Student: The site on this Imm30 family immunity protein from Nostoc sp. is helical and largely greasy, with charged and polar side chains mixed in. How does a binder cover the hydrocarbon without stranding those groups away from water?

The target is: MNQNNLLAILRQNRLMQTQQQVTDFENALAEIANNPEQQNLSAYHLILDGQCQQPEVMFSLIDFLESFDIEEQIAAFIKVVPQLMINAPEWTKIIHDRILNDDSAFM

The starting design, a 63-residue minibinder, is: MELTVVIPFKSERLFKLLIKELEERLEDEIPFYVEYEDGVWYLYLSREDYEEYERRVEEEIEQ

A model of the two together, with the target as the first chain:
């Protein structure tokens, strides 16, 4: 399944109001994590949603974002920060704080 | 002017990167507002500027 389809599955299910939404989100995220594409890193960030009902699952997305090289994470994050501040302000603060705590981000 | 997005950054480095991205996407005509208070940089975007930036970034991502 291509990355655009997987991203659409994530977007459609990110509120996680039902168990089926959680399952579909987790399966799509696992598939993306098996074949990650750096060029999609900003699009992966844009999946974050402050109204998600299962924050521990949304934290799995953050863990995936942090699996990329730190300079790639920063560049992708910065590009979409304005949108993230509207759609997921608390997640955005968490990501910003975690970048600040990574010693390699400030070498 | 109605400001829509406020972006607080504790890092000057990350804040400067954001300014650079905004200038590249919106060209050099952007009147955005910057404040620094107690170690935090704040960027204020008008609704109009935010919507234009969002459109241009979404277009790039979907290429």

Tutor: It lays a strand and two helices across the target's Ile78, Val81, Pro82, Met85 and Ile86, with charged partners facing the target's Glu71, Lys79 and Asp97. Nothing here has been made or assayed, so all structures and binding effects are predictions. Each trial mutates the template, meaning the best design so far.

Student: How does the binder's Leu45→Val change binding?

Tutor: It sharply erodes predicted binding. Leu45, on the third strand, rests against the target's Pro82, but the variant has no reliable docked structure. Valine may be too short to reach that ring.

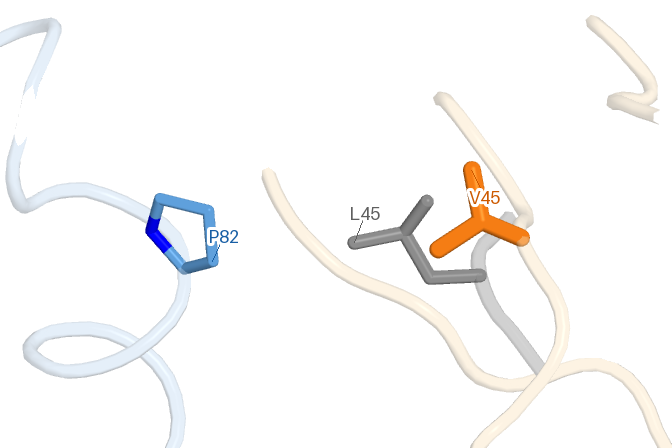
Leu45→Val near Pro82, overlaid on the earlier pose, with the old side chain gray, the new one orange and target residues blue. Throughout, dashed lines are the polar contacts of just the one model drawn; the description keeps to bonds found in a majority of the models.

Student: Which way does binding move with Ser11→Ile + Leu18→Tyr?

Tutor: Steeply downward, in the prediction. The loop residue Ser11 touches the target's Phe106, and Leu18 in the first helix covers the target's Ile78 and Pro82. With both enlarged, no convincing complex emerges, and this pair alone cannot say which is responsible.

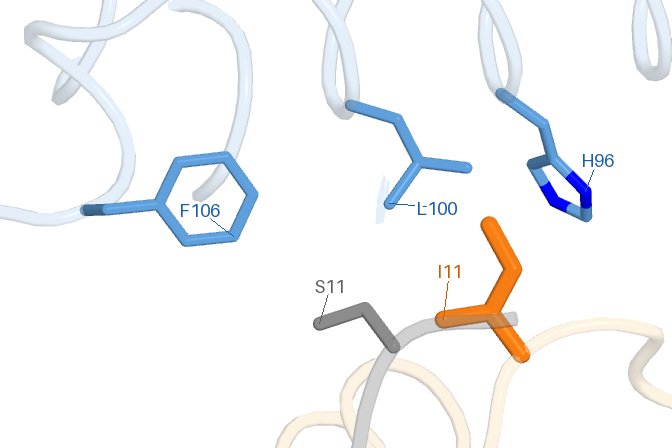
Ser11→Ile with the target's His96, Leu100 and Phe106.

Student: Is Ile7→Glu an upgrade?

Tutor: No, it's a large predicted downgrade. Ile7, on the first strand, nestles among the target's Val81, Pro82 and Met85, and the variant's placement is uncertain. Burying a carboxylate there would probably cost hydration with no opposite charge to compensate.

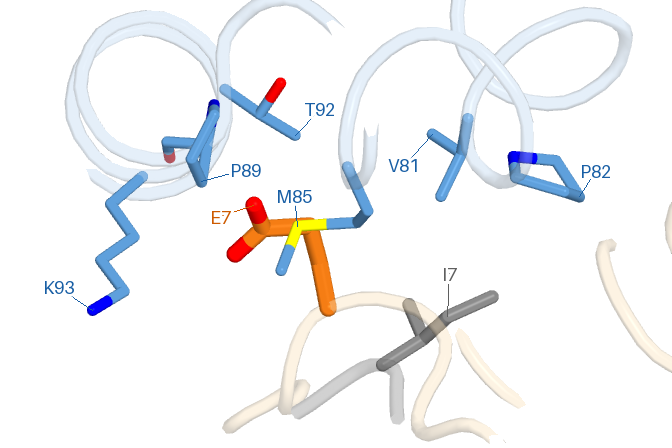
Ile7→Glu, overlaid on the earlier pose, near the target's Val81, Pro82 and Met85.

Student: Any penalty from Leu18→Tyr alone?

Tutor: Yes, a heavy predicted penalty. The fit against the target's Ile78 and Pro82 gives way to no dependable pose, perhaps because the rigid phenol is too bulky. This mutation suffices to explain the earlier pair's result, leaving Ser11→Ile unjudged.

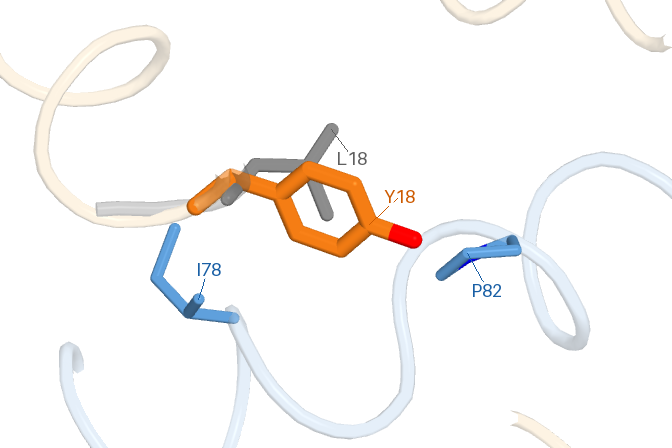
Leu18→Tyr with the target's Ile78 and Pro82.

Student: What does Glu62→Ser do?

Tutor: It boosts predicted binding, and this variant becomes the template. Neither side chain, near the end of the second helix, keeps a steady hold on the target, so the contacts don't explain the gain.

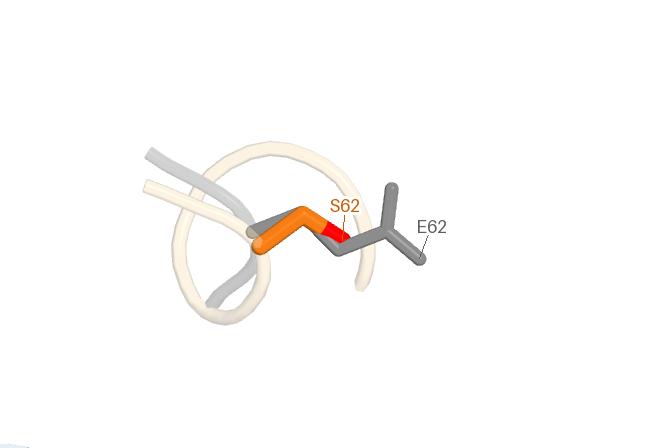
Glu62→Ser, with no target residue close enough to draw.

Student: In which direction does Lys10→Ala + Glu60→Gln take binding?

Tutor: Far downward, as modelled. In the binder's loop, Lys10 lies against the target's His96 and Leu100 and forms a salt bridge with its Asp97. Alanine keeps only the backbone hydrogen bond to His96. In the second helix, Glu60 pairs with the target's Lys79, which neutral glutamine merely grazes. The binder's Arg13 also loses its salt bridge to Glu71. Lost charge pairing may contribute, but the two mutations can't be separated.

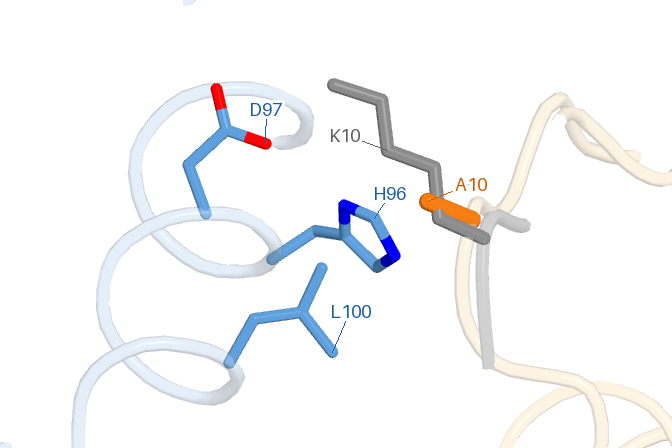
Lys10→Ala with the target's His96, Asp97 and Leu100.

Student: Does Tyr53→Phe improve on the template?

Tutor: No, it's a severe predicted downgrade. Tyr53, in the second helix, leans on the target's Lys79 and Pro82 and hydrogen-bonds to the Lys79 backbone. Phenylalanine yields no trustworthy pose. Only a hydroxyl is removed, which suggests that a purely nonpolar ring suits this spot poorly.

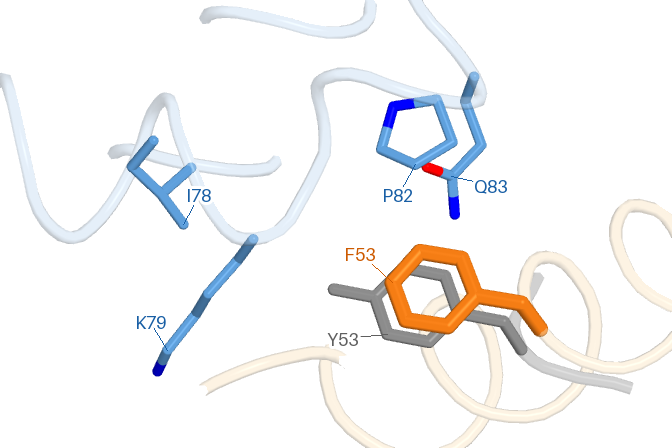
Tyr53→Phe with the target's Ile78, Lys79, Pro82 and Gln83.

Student: Is there a cost to Leu45→Phe?

Tutor: Yes, a large one is predicted. Phenylalanine still meets the target's Pro82, but the binder's Lys10 loses its salt bridge to Asp97, and Tyr53 stops packing against Lys79. The ring may nudge the binder out of position. With valine also faring badly, leucine's size and shape seem to matter.

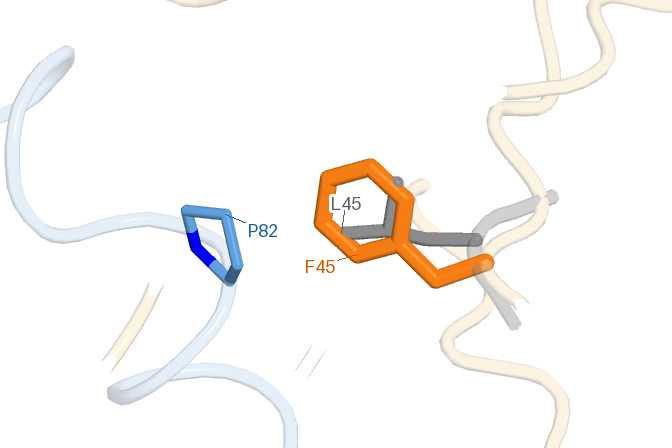
Leu45→Phe with the target's Pro82.

Student: How does Glu60→Tyr affect binding?

Tutor: It greatly erodes predicted binding. Tyrosine still touches the target's Lys79, but offers a hydrogen bond in place of the salt bridge. The binder's Tyr53 and Val57 lose their packing on that lysine, while Glu21 gains some. A bulky neutral ring seems a poor substitute for the carboxylate.

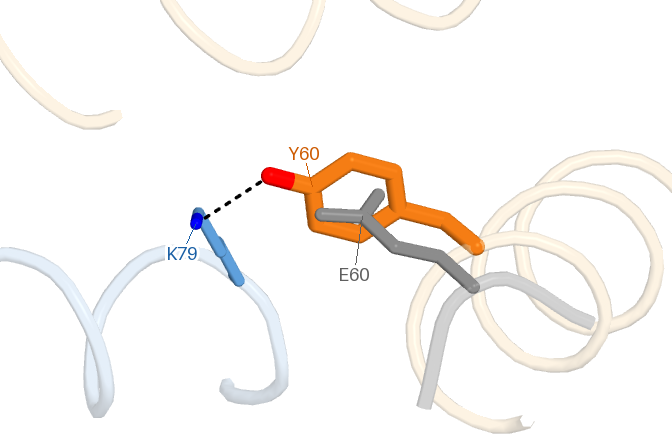
Glu60→Tyr with the target's Lys79.

Student: Up or down for Arg13→Ser + Glu60→Ala?

Tutor: Down: predicted binding deteriorates badly. In the template, Arg13 of the first helix bridges to the target's Glu71 and Asp103, and Glu60 to its Lys79. The short, neutral replacements can make none of these pairs, and no credible complex appears. Either loss could be responsible.

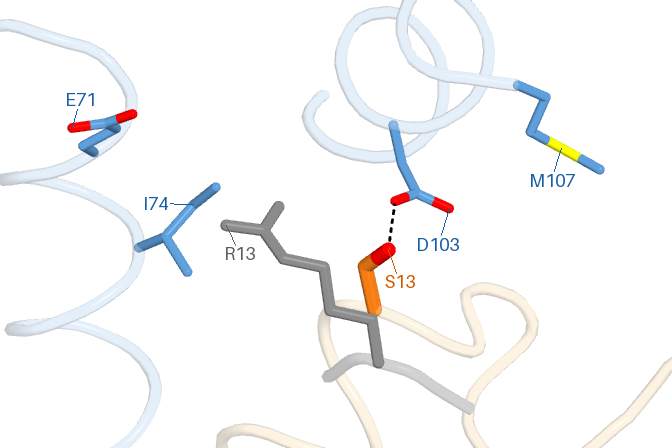
Arg13→Ser with the target's Glu71, Ile74, Asp103 and Met107.

Student: Is Glu58→Pro a step up?

Tutor: No, it's a big predicted step down. Glu58 only brushes the target's Leu46, and proline makes no lasting contact. But proline lacks the backbone NH that a helix needs, so it probably distorts the second helix. Consistent with that, the binder's Tyr53 slips off Lys79 and Leu18 off Pro82.

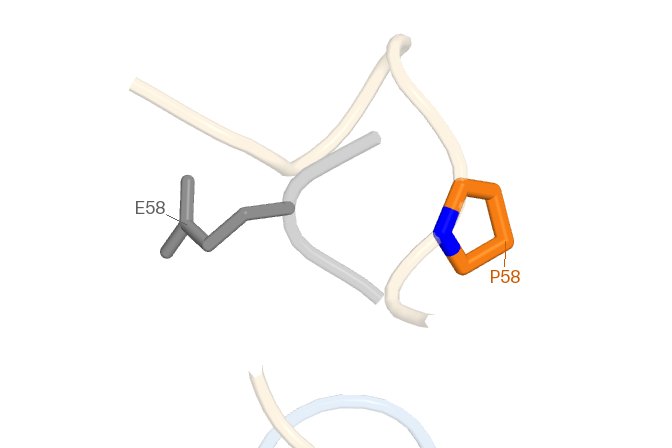
Glu58→Pro, with the old binder overlaid on the new pose and no target residue near enough to draw.

Student: Any penalty from Tyr53→Trp?

Tutor: None is predicted, and no bonus either, so the template stays. Tryptophan keeps the contact with the target's Pro82 but gives up both the packing and the hydrogen bond at Lys79. Some other packing goes too, while the binder's Tyr50 and Glu54 gain hydrogen bonds to Pro82 and Gln83. These may compensate, so tyrosine's own hydrogen bond looks replaceable, despite the phenylalanine result.

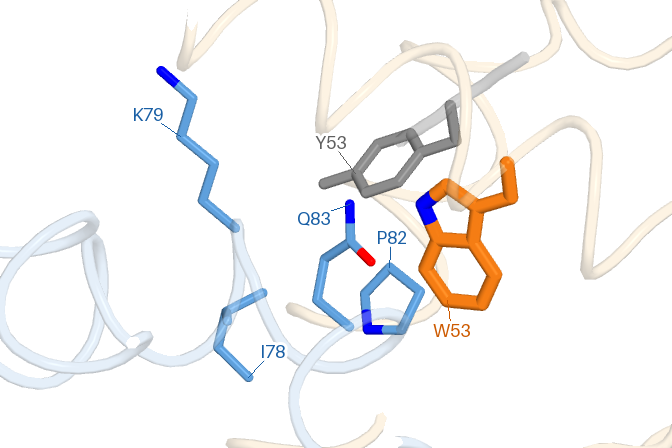
Tyr53→Trp with the target's Ile78, Lys79, Pro82 and Gln83.

Student: What is the effect of Glu54→Asp + Val57→Ile?

Tutor: It boosts predicted binding, and both mutations join Ser62 in the template. Along the second helix, Glu54 simply rests against the target's Gln83, whereas the shorter aspartate hydrogen-bonds to it. Isoleucine keeps valine's contact with the target's Lys79 and adds a carbon, which may cover the lysine's hydrocarbon stem better. Neither can be credited alone.

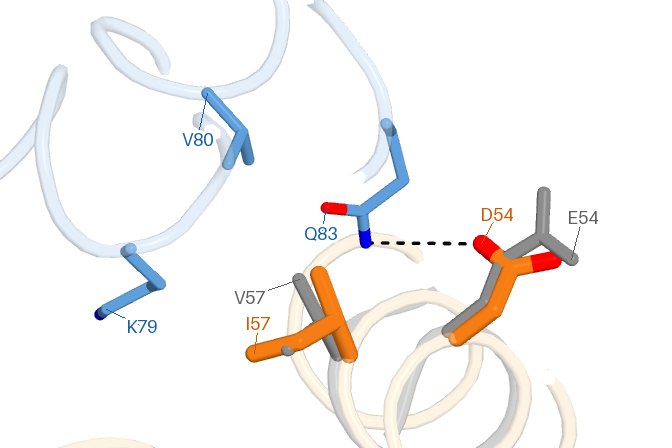
Glu54→Asp + Val57→Ile with the target's Lys79, Val80 and Gln83.

Student: Which way does Tyr50→Leu + Asp54→Lys shift binding?

Tutor: No clear shift is predicted, and the template stands. Tyr50, in the second helix, spans the target's Pro82, Gln83 and Ile86; leucine retains Pro82 and Ile86. Lysine trades the hydrogen bond to Gln83 for packing. The binder's Ile57 contact and Glu60 salt bridge with Lys79 also disappear, while Glu21 and Ile61 gain contacts. Apparently that salt bridge isn't essential in every setting.

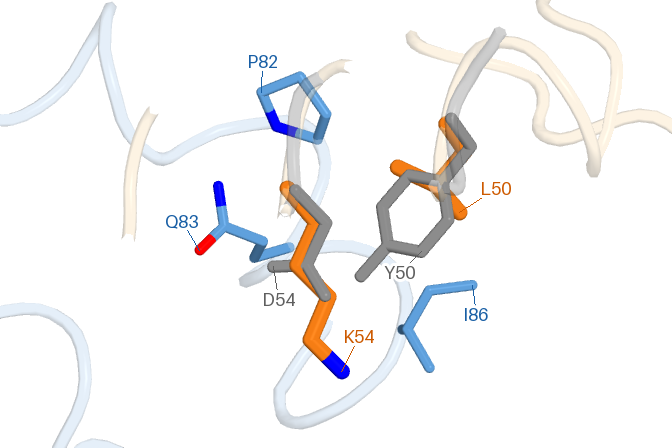
Tyr50→Leu + Asp54→Lys with the target's Pro82, Gln83 and Ile86.

Student: Is Phe9→Leu an upgrade?

Tutor: Yes, a predicted upgrade, and it enters the template. Phe9, on the first strand, contacts the target's Ile78, Val81 and His96. Leucine keeps Ile78 and His96 but lets go of Val81. No added contact explains the gain; perhaps the smaller, more flexible side chain settles in more easily.

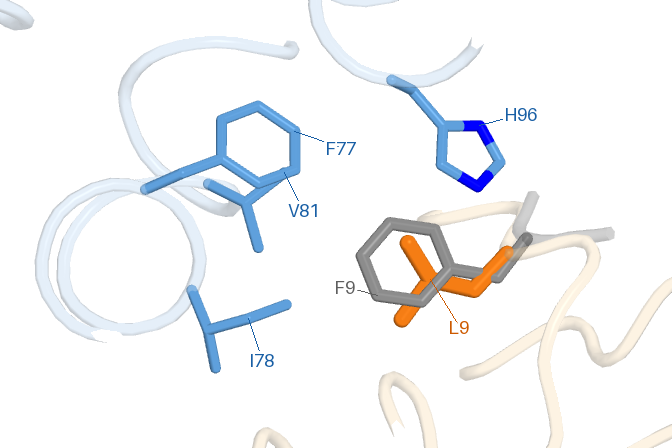
Phe9→Leu with the target's Phe77, Ile78, Val81 and His96.

Student: Does Leu18→Tyr carry a penalty on this template?

Tutor: Yes, the predicted penalty is again large. Leu18 now touches the target's Val81 as well as Ile78 and Pro82, and tyrosine once more leaves the docking unresolved. Shrinking the binder's residue 9 apparently doesn't make this spot suitable for a phenol.

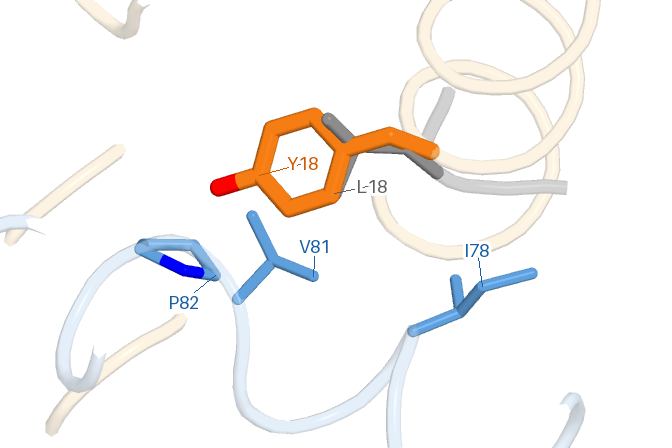
Leu18→Tyr with the target's Ile78, Val81 and Pro82.

Student: How does Tyr50→Phe + Ile57→Val change binding?

Tutor: It leaves predicted binding about as is, so neither is kept. Phenylalanine covers the target's Pro82, Gln83 and Ile86 as tyrosine does, and valine still reaches Lys79. Unless the effects cancel, neither the hydroxyl at 50 nor the extra carbon at 57 matters much.

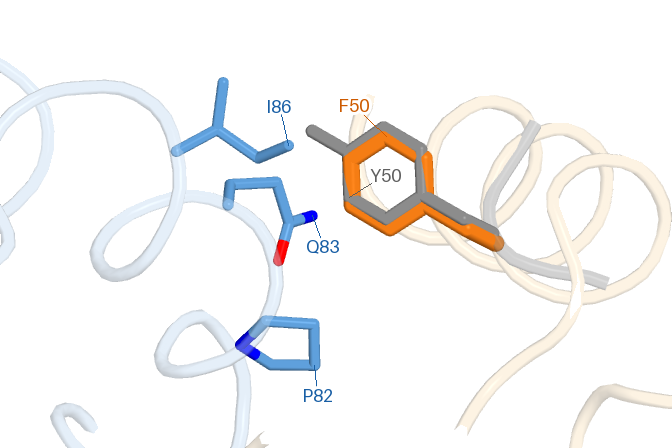
Tyr50→Phe with the target's Pro82, Gln83 and Ile86.

Student: What direction does binding take with Glu21→Asp?

Tutor: Downward: predicted binding deteriorates, though less than with the earlier losses. Glu21, in the first helix, skims the target's Ile78 and Lys79, while aspartate skims only Lys79. Such faint contacts explain little. Shorter reach or aspartate's weaker preference for helices could be the cause.

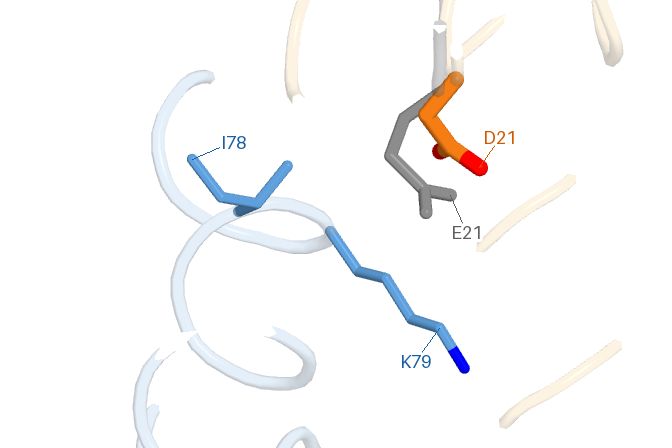
Glu21→Asp with the target's Ile78 and Lys79.

Student: Does Lys10→Ser beat the template?

Tutor: No, it's a predicted sideways move. Serine keeps the backbone hydrogen bond to the target's His96 but loses the packing on His96 and Leu100 and the salt bridge to Asp97. The lysine side chain thus seems dispensable here. That casts suspicion on Glu60→Gln in the earlier pair, although alanine isn't serine and the template has changed.

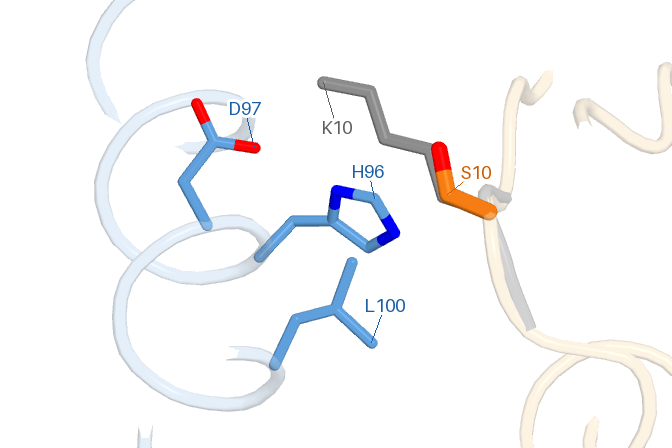
Lys10→Ser with the target's His96, Asp97 and Leu100.

Student: Which design comes out best overall?

Tutor: The one carrying Phe9→Leu + Glu54→Asp + Val57→Ile + Glu62→Ser. Its predicted binding is far better than the starting design's, and its interface is modelled with confidence.

Its sequence is: MELTVVIPLKSERLFKLLIKELEERLEDEIPFYVEYEDGVWYLYLSREDYEEYDRRIEEEISQ

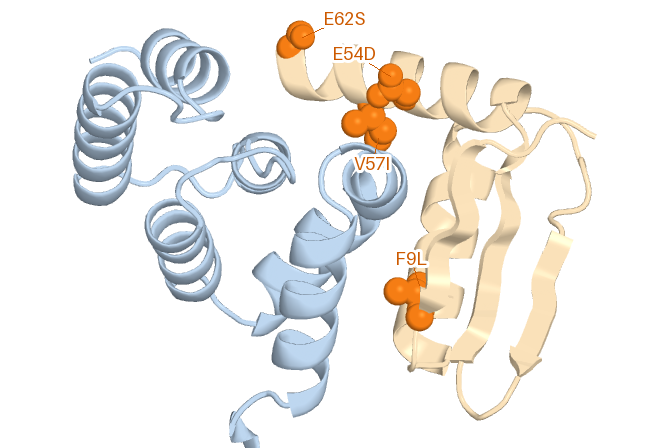
The final complex, with the target pale blue, the binder pale orange and side chains that differ from the start as orange spheres.

Student: So what does this target want from a binder?

Tutor: The predictions favor well-fitted aliphatic side chains over the target's Ile78, Val81, Pro82 and Met85: isoleucine at binder position 7 and leucine at 9, 18 and 45. Beside Pro82, position 53 takes tyrosine or tryptophan, both aromatics with a polar group. Position 50 is more forgiving, with tyrosine, phenylalanine or leucine covering the target's Ile86 in the combinations tried.

Around that core, they favor Glu60 and a branched hydrophobic residue at 57 against the target's Lys79, with Glu21 nearby. Asp54 facing Gln83 and Arg13 facing Glu71 are worth keeping, though neither is judged alone. Position 10 holds the target's His96 through its backbone and tolerates serine, and Ser62 helps for reasons unknown.

They disfavor a negative charge at 7, tyrosine at 18 or 60, aspartate at 21, valine or phenylalanine at 45, phenylalanine at 53, and proline within the second helix.